Side chains at the interface of a minibinder and an S1 nuclease

The target, a monocot plant protein annotated as Aspergillus nuclease S1: MFLAHFMGDIHQPLHVSFADDEGGNSIIVHWYRRKSNLHHVWDVSIIETAMKDFYGNDLVTMIEAIGHNITNAWSDQVPGWESCNGSTATCVDGYASESINLACNYAYKDVDQGATLEDDYFLSRLPIIERRIAQGGVRLAALLNRIFDTQKRSIM

The starting binder, 67 residues long: QLLEALQEALEETEDKARDKIKKEKEKDDDDDDDDDDDDDDDFSLFEYFLMIVALPILIRDYKRANA

In silico complex, binder last:
Amino acid sequence: MFLAHFMGDIHQPLHVSFADDEGGNSIIVHWYRRKSNLHHVWDVSIIETAMKDFYGNDLVTMIEAIGHNITNAWSDQVPGWESCNGSTATCVDGYASESINLACNYAYKDVDQGATLEDDYFLSRLPIIERRIAQGGVRLAALLNRIFDTQKRSIM
Amino acid sequence: QLLEALQEALEETEDKARDKIKKEKEKDDDDDDDDDDDDDDDFSLFEYFLMIVALPILIRDYKRANA
């Protein structure tokens, strides 16, 4: 599972952010009324709240909605997400740069120590998380397909 | 062989994701100071969702290649 963990890390904006706050772990926030930290909000809380509020508290329903967007709303963009015309290391640098920009523009934006994060933050950042899940999943599948295809060709 | 392995991985990953959700619900009943990222032993919910998105794509592509 190293590739899945690596791909997940590079697509979570706070996993590639600047390190002085340990990816937001040292930024204490309230997620609605629950005390938490910014890192946990991006790892868990936004997804959990979306699943509860919009997807009937059902994992599969939320996953199917993301998958539907991959084949419909985002279908024109998916080839660009999958494209890796350079080395794998070069493409991964691009994924990391995307996450750094999202951390700056969304994860940390308007967040002070002790902030209460509610509907405005949740609704504006949920699309970012859903899109990064989709991009990371598509890219992981593409990477693994290339590995499987290479092994297939070698056996010919 | 590979198809069965991918389907088992998907089921296991979904089960682990549901367990993660259950653990997070149990933390709501516990002391707030015990909130942590279970990075050493488990993936975050974000990472589980990413894998659960990836696996059906691989299964689809495998089936198309071997139909």
């Amino acid at each position: 599972m190293f590739l899945a963990h690596f791909m997940g890390d590079i697509h979570q904006p706070l996993h590639v952010s600047f390190a002085d706050d340990e990816g937001g772990n040292s930024i204490i926030v309230h997620w609605y009324r629950r005390k938490s930290n910014l890192h946990h909000v991006w790892d868990v809380s936004i997804i959990e709240t979306a699943m509860k509020d919009f997807y009937g508290n059902d994992l599969v329903t939320m996953i199917e909605a993301i998958g539907h967007n991959i084949t419909n709303a985002w279908s024109d963009q998916v080839p660009g997400w999958e494209s890796c015309n350079g080395s794998t290391a070069t493409c991964v640098d691009g994924y990391a740069s995307e996450s750094i920009n999202l951390a700056c523009n969304y994860a940390y934006k308007d967040v002070d120590q002790g902030a209460t994060l509610e509907d405005d933050y949740f609704l504006s950042r949920l699309p970012i998380i859903e899109r990064r899940i989709a991009q990371g999943g598509v890219r992981l599948a593409a990477l693994l397909n290339r590995i499987f295809d290479t092994q297939k060709r070698s056996i010919m | 062989q590979l198809l069965e392995a991918l389907q088992e991985a998907l089921e296991e990953t979904e089960d682990k994701a549901r367990d993660k959700i259950k653990k997070e619900k149990e933390k709501d009943d516990d002391d707030d100071d015990d909130d942590d990222d279970d990075d050493d032993d488990d993936f975050s919910l974000f990472e589980y969702f990413l894998m659960i998105v990836a696996l059906p794509i691989l299964i689809r592509d495998y089936k198309r290649a071997n139909a």

The site was mostly helical. The binder's first helix ran past the target's Arg34, Val44, Met51 and Leu59. An aspartate-rich loop led to the second helix, which lay against a largely nonpolar target surface including Ile47, Ile63, Ile133, Gly137 and Leu140. Nothing was assayed: all structures and all effects on binding were predicted by a model. Every mutation was in the binder, and each variant was compared with the working design, the best one so far.

The first variant was p.Asp28Val + p.Asp40Pro + p.Phe43Tyr + p.Phe49Pro. On the target, Asp28 had formed a salt bridge with Arg34, Phe43 had touched His5, and Phe49 had nestled among Ile47, Leu59, Met62, Ile63 and Ile133. Its engagement with the target was predicted to fade. The salt bridge disappeared, and Pro49 no longer reached the target's Ile47 or Met62. Proline is small and disturbs helical hydrogen bonding, making it a likely, though unisolated, cause.

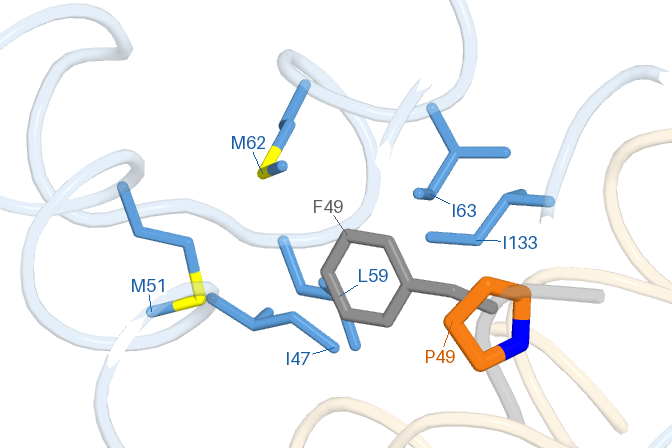
The p.Phe49Pro mutation near the target's Ile47, Leu59, Met62, Ile63 and Ile133, with the old side chain gray, the new one orange and target residues blue. Only one of the repeated predictions is pictured each time, with dashes for its possible hydrogen bonds; only those that persist from model to model count as bonds in the text.

In p.Lys25Arg + p.Asp28Ala + p.Asp34Leu + p.Phe43Tyr, the old Lys25 had only grazed the target's Glu48, the same acid that lay close to the binder's Asp28, and Asp34 had been free. Introducing these mutations raised predicted binding, and this became the working design. Arg25 formed a salt bridge with the target's Glu48 and a hydrogen bond with its Asn57, while Tyr43 hydrogen-bonded to the backbone of its Met1. Ala28 gave up the bridge to the target's Arg34 but removed a clash of like charges. A better charge match around Glu48 plausibly contributed.

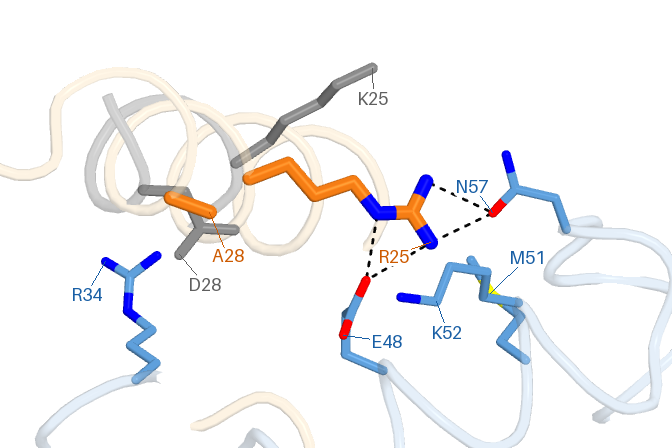
The p.Lys25Arg and p.Asp28Ala mutations near the target's Arg34, Glu48 and Asn57.

Next came p.Arg18Val + p.Ala54Lys + p.Leu58His + p.Asp61Ser. Ala54 had sat against the target's Gly137 and Leu140, Leu58 against its Ala141, Leu144 and Asn145, and Asp61 had hydrogen-bonded to that asparagine. With these installed, the binder was predicted to be far inferior. The model could not place it reliably, so no new contacts could be read. A long, charged lysine probably fitted poorly in the tight, nonpolar space of Ala54.

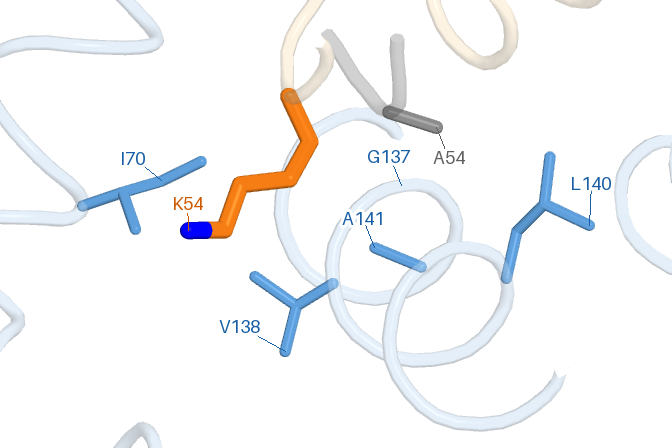
The p.Ala54Lys mutation near the target's Gly137, Leu140 and Ala141.

The p.Arg25Lys + p.Leu50Met variant replaced the arginine paired with the target's Glu48 and a leucine lying over its Met7, Gly136, Gly137 and Leu140. Predicted engagement remained steady, and neither mutation was kept. Lys25 retained only the hydrogen bond to the target's Asn57, and Met50 shifted toward its Ala4 and Gly8. Either the salt bridge was dispensable or the flexible methionine made up for it.

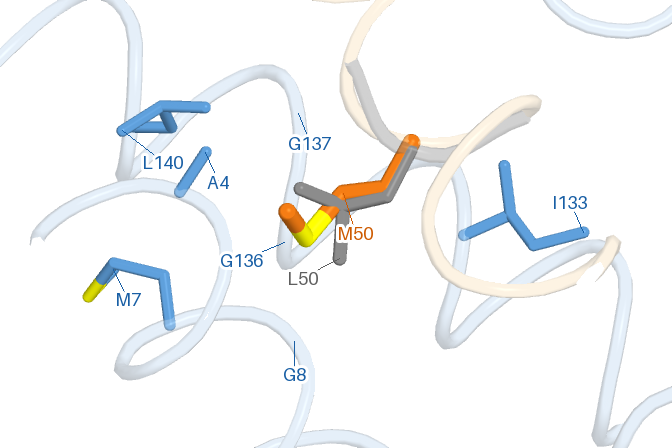
The p.Leu50Met mutation near the target's Ala4, Met7, Gly8 and Gly136.

The first helix then received p.Ala17Leu + p.Lys20Arg + p.Arg25Tyr + p.Lys27Phe. Apart from Arg25, the old residues had only brushed the target, at Leu59, Val44, Arg34 and His40. Introducing the set lowered predicted binding. Leu17 rested on the target's Leu59, but the binder's Phe49 lost its contact there, suggesting competition for one surface. Tyr25 kept the bond to the target's Asn57 without engaging its Glu48, and Phe27 found no partner.

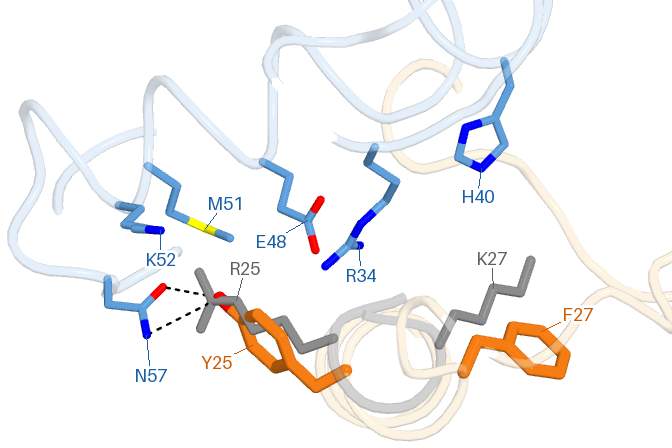
The p.Arg25Tyr and p.Lys27Phe mutations near the target's Arg34, His40, Glu48 and Asn57.

In p.Glu14Gln + p.Phe46Glu, the old Glu14 had skimmed the target's Leu59 and Val60, while Phe46 had reached its His11, Gln12, Asp43, Ile47, Ile129, Arg132 and Ile133. With both installed, the binder was predicted to be about equivalent, and the working design stood. Glu46 kept only the target's Gln12 and Ile47 and a backbone hydrogen bond to its Asp43, while Gln14 settled against its Leu59. The contacts did not explain why losing the ring cost so little, although the partly polar pocket may have tolerated glutamate.

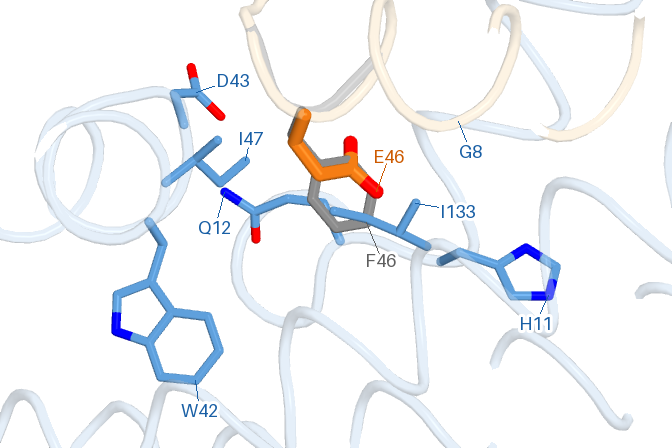
The p.Phe46Glu mutation near the target's His11, Gln12, Asp43, Ile47 and Ile133.

Then came p.Leu2Val + p.Leu6Pro + p.Glu14Lys + p.Glu47Leu. Leu2 had touched the target's Phe148, Leu6 had made no lasting contact, and Glu47 had hydrogen-bonded to the target's His5 while lying near its Asp9. This variant's predicted engagement faded sharply. Val2 fell short of the target's Phe148, and Leu47 touched its His5 and Gly8 without a hydrogen bond. Those losses, or distortion of the first helix by Pro6, may have outweighed any relief of charge repulsion.

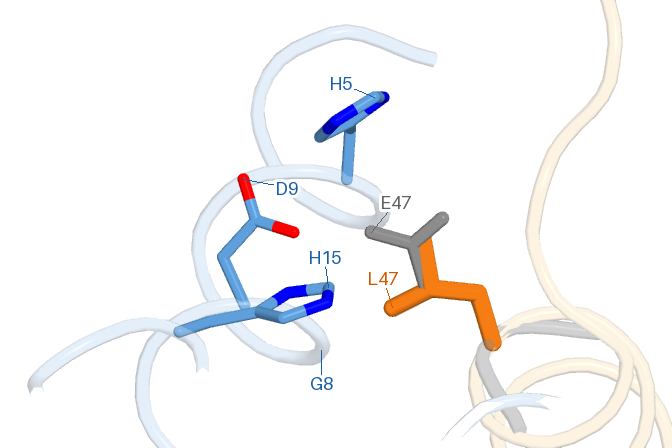
The p.Glu47Leu mutation near the target's His5, Gly8 and Asp9.

The p.Gln1Ser + p.Leu2Met variant altered the binder's tip, where only Leu2 had met the target, at Phe148. Introducing the pair raised predicted binding, and both were carried forward. Ser1 stayed free and Met2 touched the same ring, so the contacts offered no explanation. Serine often caps helices well, which might have helped.

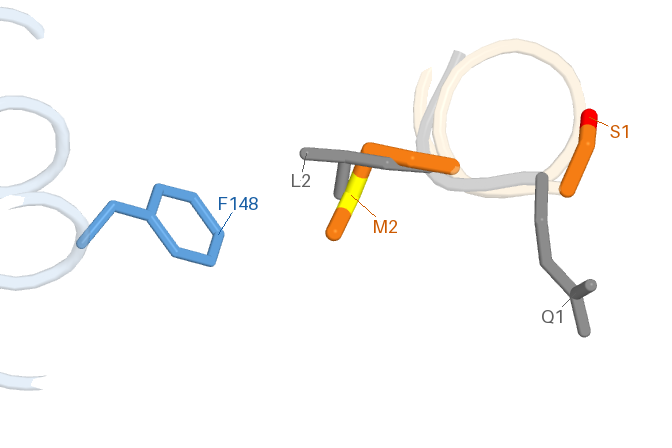
The p.Leu2Met and p.Gln1Ser mutations, shown with the target's Phe148.

In p.Lys23Arg + p.Asp30Asn + p.Asp35Gly + p.Asp42Pro, the old Asp35 had hydrogen-bonded to the target's Asn37, Asp42 had grazed its His5, and the other two had been free. With these installed, the binder was predicted to be superior, and it became the working design. The new residues touched little, but their neighbors gained: Leu34 leaned on the target's Arg34 and paired backbone to backbone with its Lys35, and Ala28 made a backbone hydrogen bond to that arginine. Glycine's flexibility and reduced negative charge may have let the loop settle along this target strand.

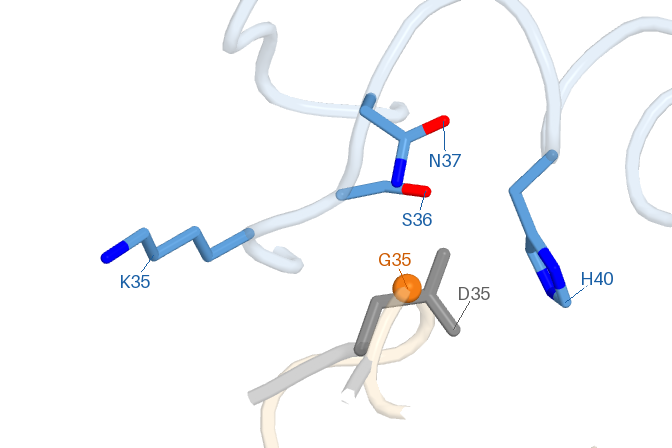
The p.Asp35Gly mutation near the target's Lys35, Ser36, Asn37 and His40.

The p.Glu14Phe + p.Arg18Phe + p.Arg25Tyr + p.Tyr43Ser variant changed two residues beside the target's Leu59, the arginine at its Glu48, and the tyrosine at its Met1 and His5. Predicted engagement faded greatly. Both phenylalanines met the target's Leu59, but Tyr25 again missed its Glu48, Ser43 lost hold altogether, and the loop's backbone pairing came undone. Added nonpolar contact apparently could not repay these losses.

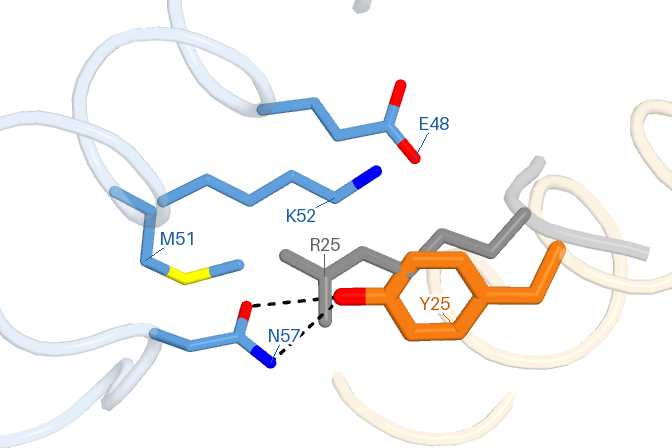
The p.Arg25Tyr mutation near the target's Glu48, Met51, Lys52 and Asn57.

Next was p.Arg18Phe + p.Leu50Met + p.Ile52Phe + p.Asp61Asn. Arg18 had been marginal, Leu50 had covered the target's Gly136, Gly137 and Leu140, Ile52 had touched its Leu59 and Ile63, and Asp61 had bonded to its Asn145. Introducing the set lowered predicted binding a great deal. Phe52 kept the same partners, Asn61 lost the hydrogen bond, and several loop contacts vanished. Met50 shifted as it had when tolerated earlier, so crowding by Phe52 or the lost bond seemed likelier causes.

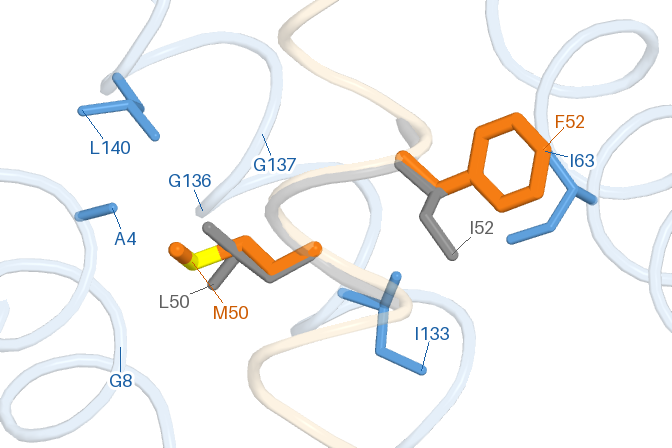
The p.Leu50Met and p.Ile52Phe mutations near the target's Ala4, Gly8, Ile63 and Gly136.

The p.Leu10Lys + p.Asp29Ala variant replaced two first-helix residues with no lasting target contact. With both installed, the binder was predicted to be equivalent, and neither was kept. The new side chains also stayed clear of the target, which probably explained the tolerance.

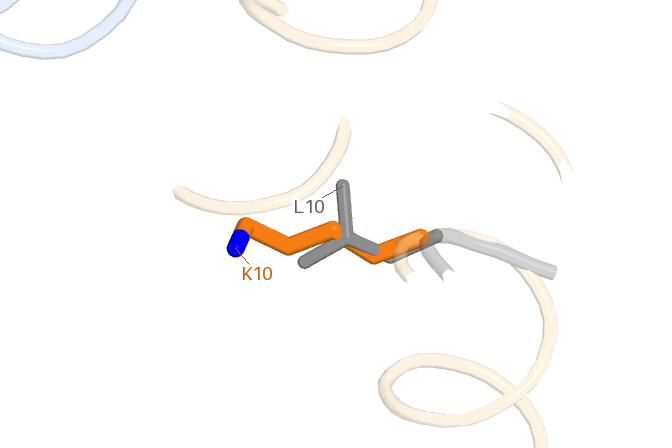
The p.Leu10Lys mutation, with no target residue close enough to be drawn.

In p.Leu34Asp + p.Leu50Ala, the old Leu34 had held the target's strand from Arg34 to Ser36, and Leu50 had covered its Gly136, Gly137 and Leu140. This variant's engagement was predicted to fade. Asp34 let go of the strand, and Ala50 only skimmed the target's helices. Glycines leave shallow hollows that alanine was probably too short to fill, though either mutation could have been responsible.

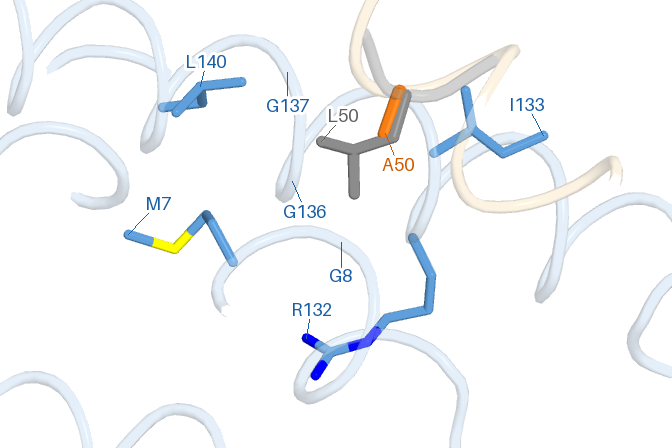
The p.Leu50Ala mutation near the target's Gly8, Gly136, Gly137 and Leu140.

The p.Glu26Ala + p.Phe49Ala variant removed a free glutamate and the ring seated in the target's nonpolar cluster around Ile47 and Ile63. Introducing the pair lowered predicted binding. Ala26 stayed free, and Ala49 reached only the target's Ile133. Together with the earlier proline variant, this suggested that position 49 needed hydrophobic bulk.

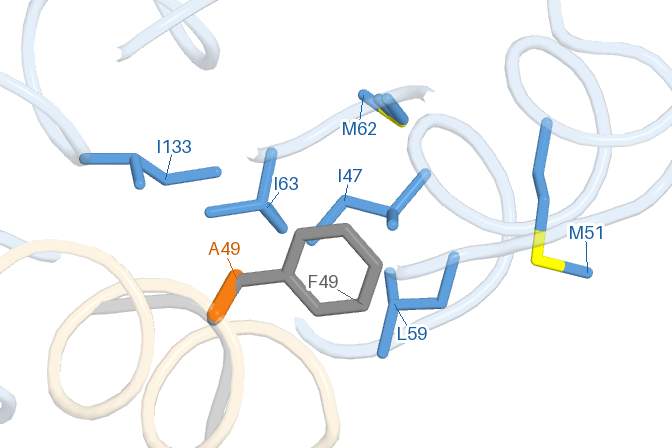
The p.Phe49Ala mutation near the target's Ile47, Leu59, Met62, Ile63 and Ile133.

Then came p.Arg25Gln + p.Ser44Ala + p.Leu45Asn + p.Leu50Phe. Ser44 had touched the target's Asp43, and Leu45 had bonded to its backbone while lying against Val44, Ile47 and Glu48; Arg25 and Leu50 had sat as before. With these installed, the binder was predicted to be much inferior. Asn45 kept only the target's Val44, Gln25 made no salt bridge, and Phe50 turned toward the target's Met7 and Gly8. A polar residue and a rigid ring may have unseated the start of the second helix.

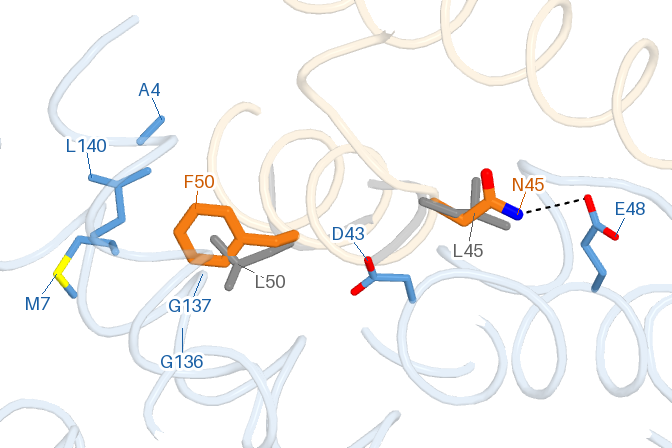
The p.Leu50Phe and p.Leu45Asn mutations near the target's Met7, Asp43, Glu48 and Gly136.

In p.Glu24Tyr + p.Arg25Ser + p.Leu45Ser + p.Ala54Val, the old Glu24 had hydrogen-bonded to the target's His40, Arg25 and Leu45 had both met its Glu48, and Ala54 had faced its Gly137. Predicted engagement faded sharply. Tyr24 touched more of the target but lost the hydrogen bond, Ser25 made no salt bridge, Ser45 lost the target's Val44, and Val54 extended to its Ala141. Weaker coverage at position 45 and crowding at 54 were both plausible causes.

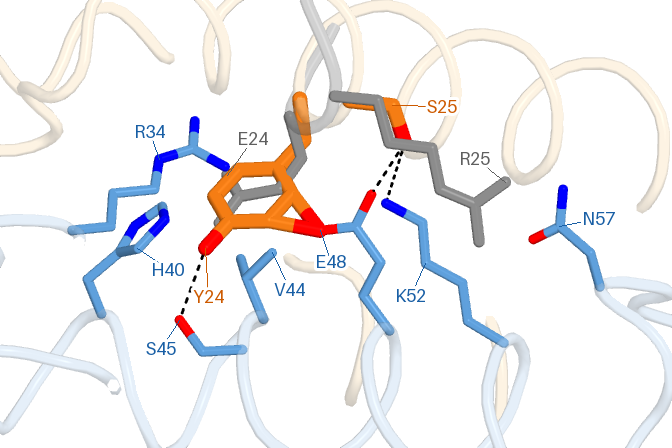
The p.Glu24Tyr and p.Arg25Ser mutations near the target's Arg34, His40, Val44 and Glu48.

The best design overall combined the three retained sets: p.Lys25Arg + p.Asp28Ala + p.Asp34Leu + p.Phe43Tyr, then p.Gln1Ser + p.Leu2Met, then p.Lys23Arg + p.Asp30Asn + p.Asp35Gly + p.Asp42Pro. It was predicted to bind far better than the start, with a confidently modelled interface.

Its sequence: SMLEALQEALEETEDKARDKIKREREKADNDDDLGDDDDDDPYSLFEYFLMIVALPILIRDYKRANA

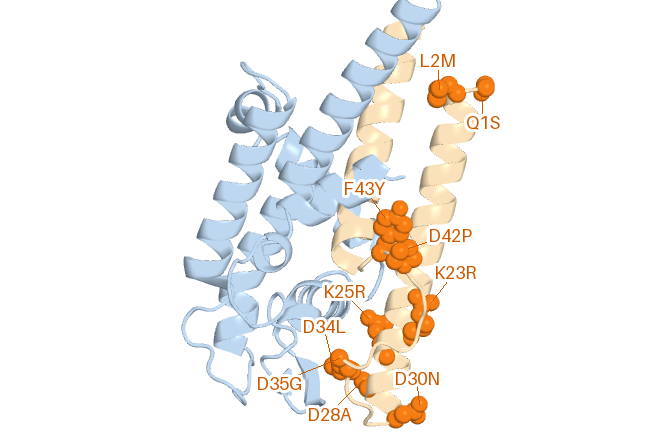
The whole final complex, with the target pale blue, the binder pale orange and side chains that differ from the start as orange spheres.

The predictions favored keeping the binder's second helix as a close-fitting nonpolar core: leucine at 45, a large hydrophobe at 49, leucine or methionine at 50, isoleucine at 52, a small residue at 54 and leucine at 58. Phe46 made broad contact, yet a variant with glutamate there held level.

Around that core, they favored polar partners: Glu24 for the target's His40, Arg25 (or possibly lysine) for its Glu48 and Asn57, Tyr43 for its Met1 and His5, Glu47 for its His5, and Asp61 for its Asn145. They also favored a less acidic binder around the loop, with Ala28, Leu34 and Gly35 along the target's strand. Since mutations always came in groups, each preference remained an inference. The predictions weighed against proline within the helices, shrinking positions 49 or 50, polar residues at 45, bulk or charge at 54, and trading polar partners for aromatic rings.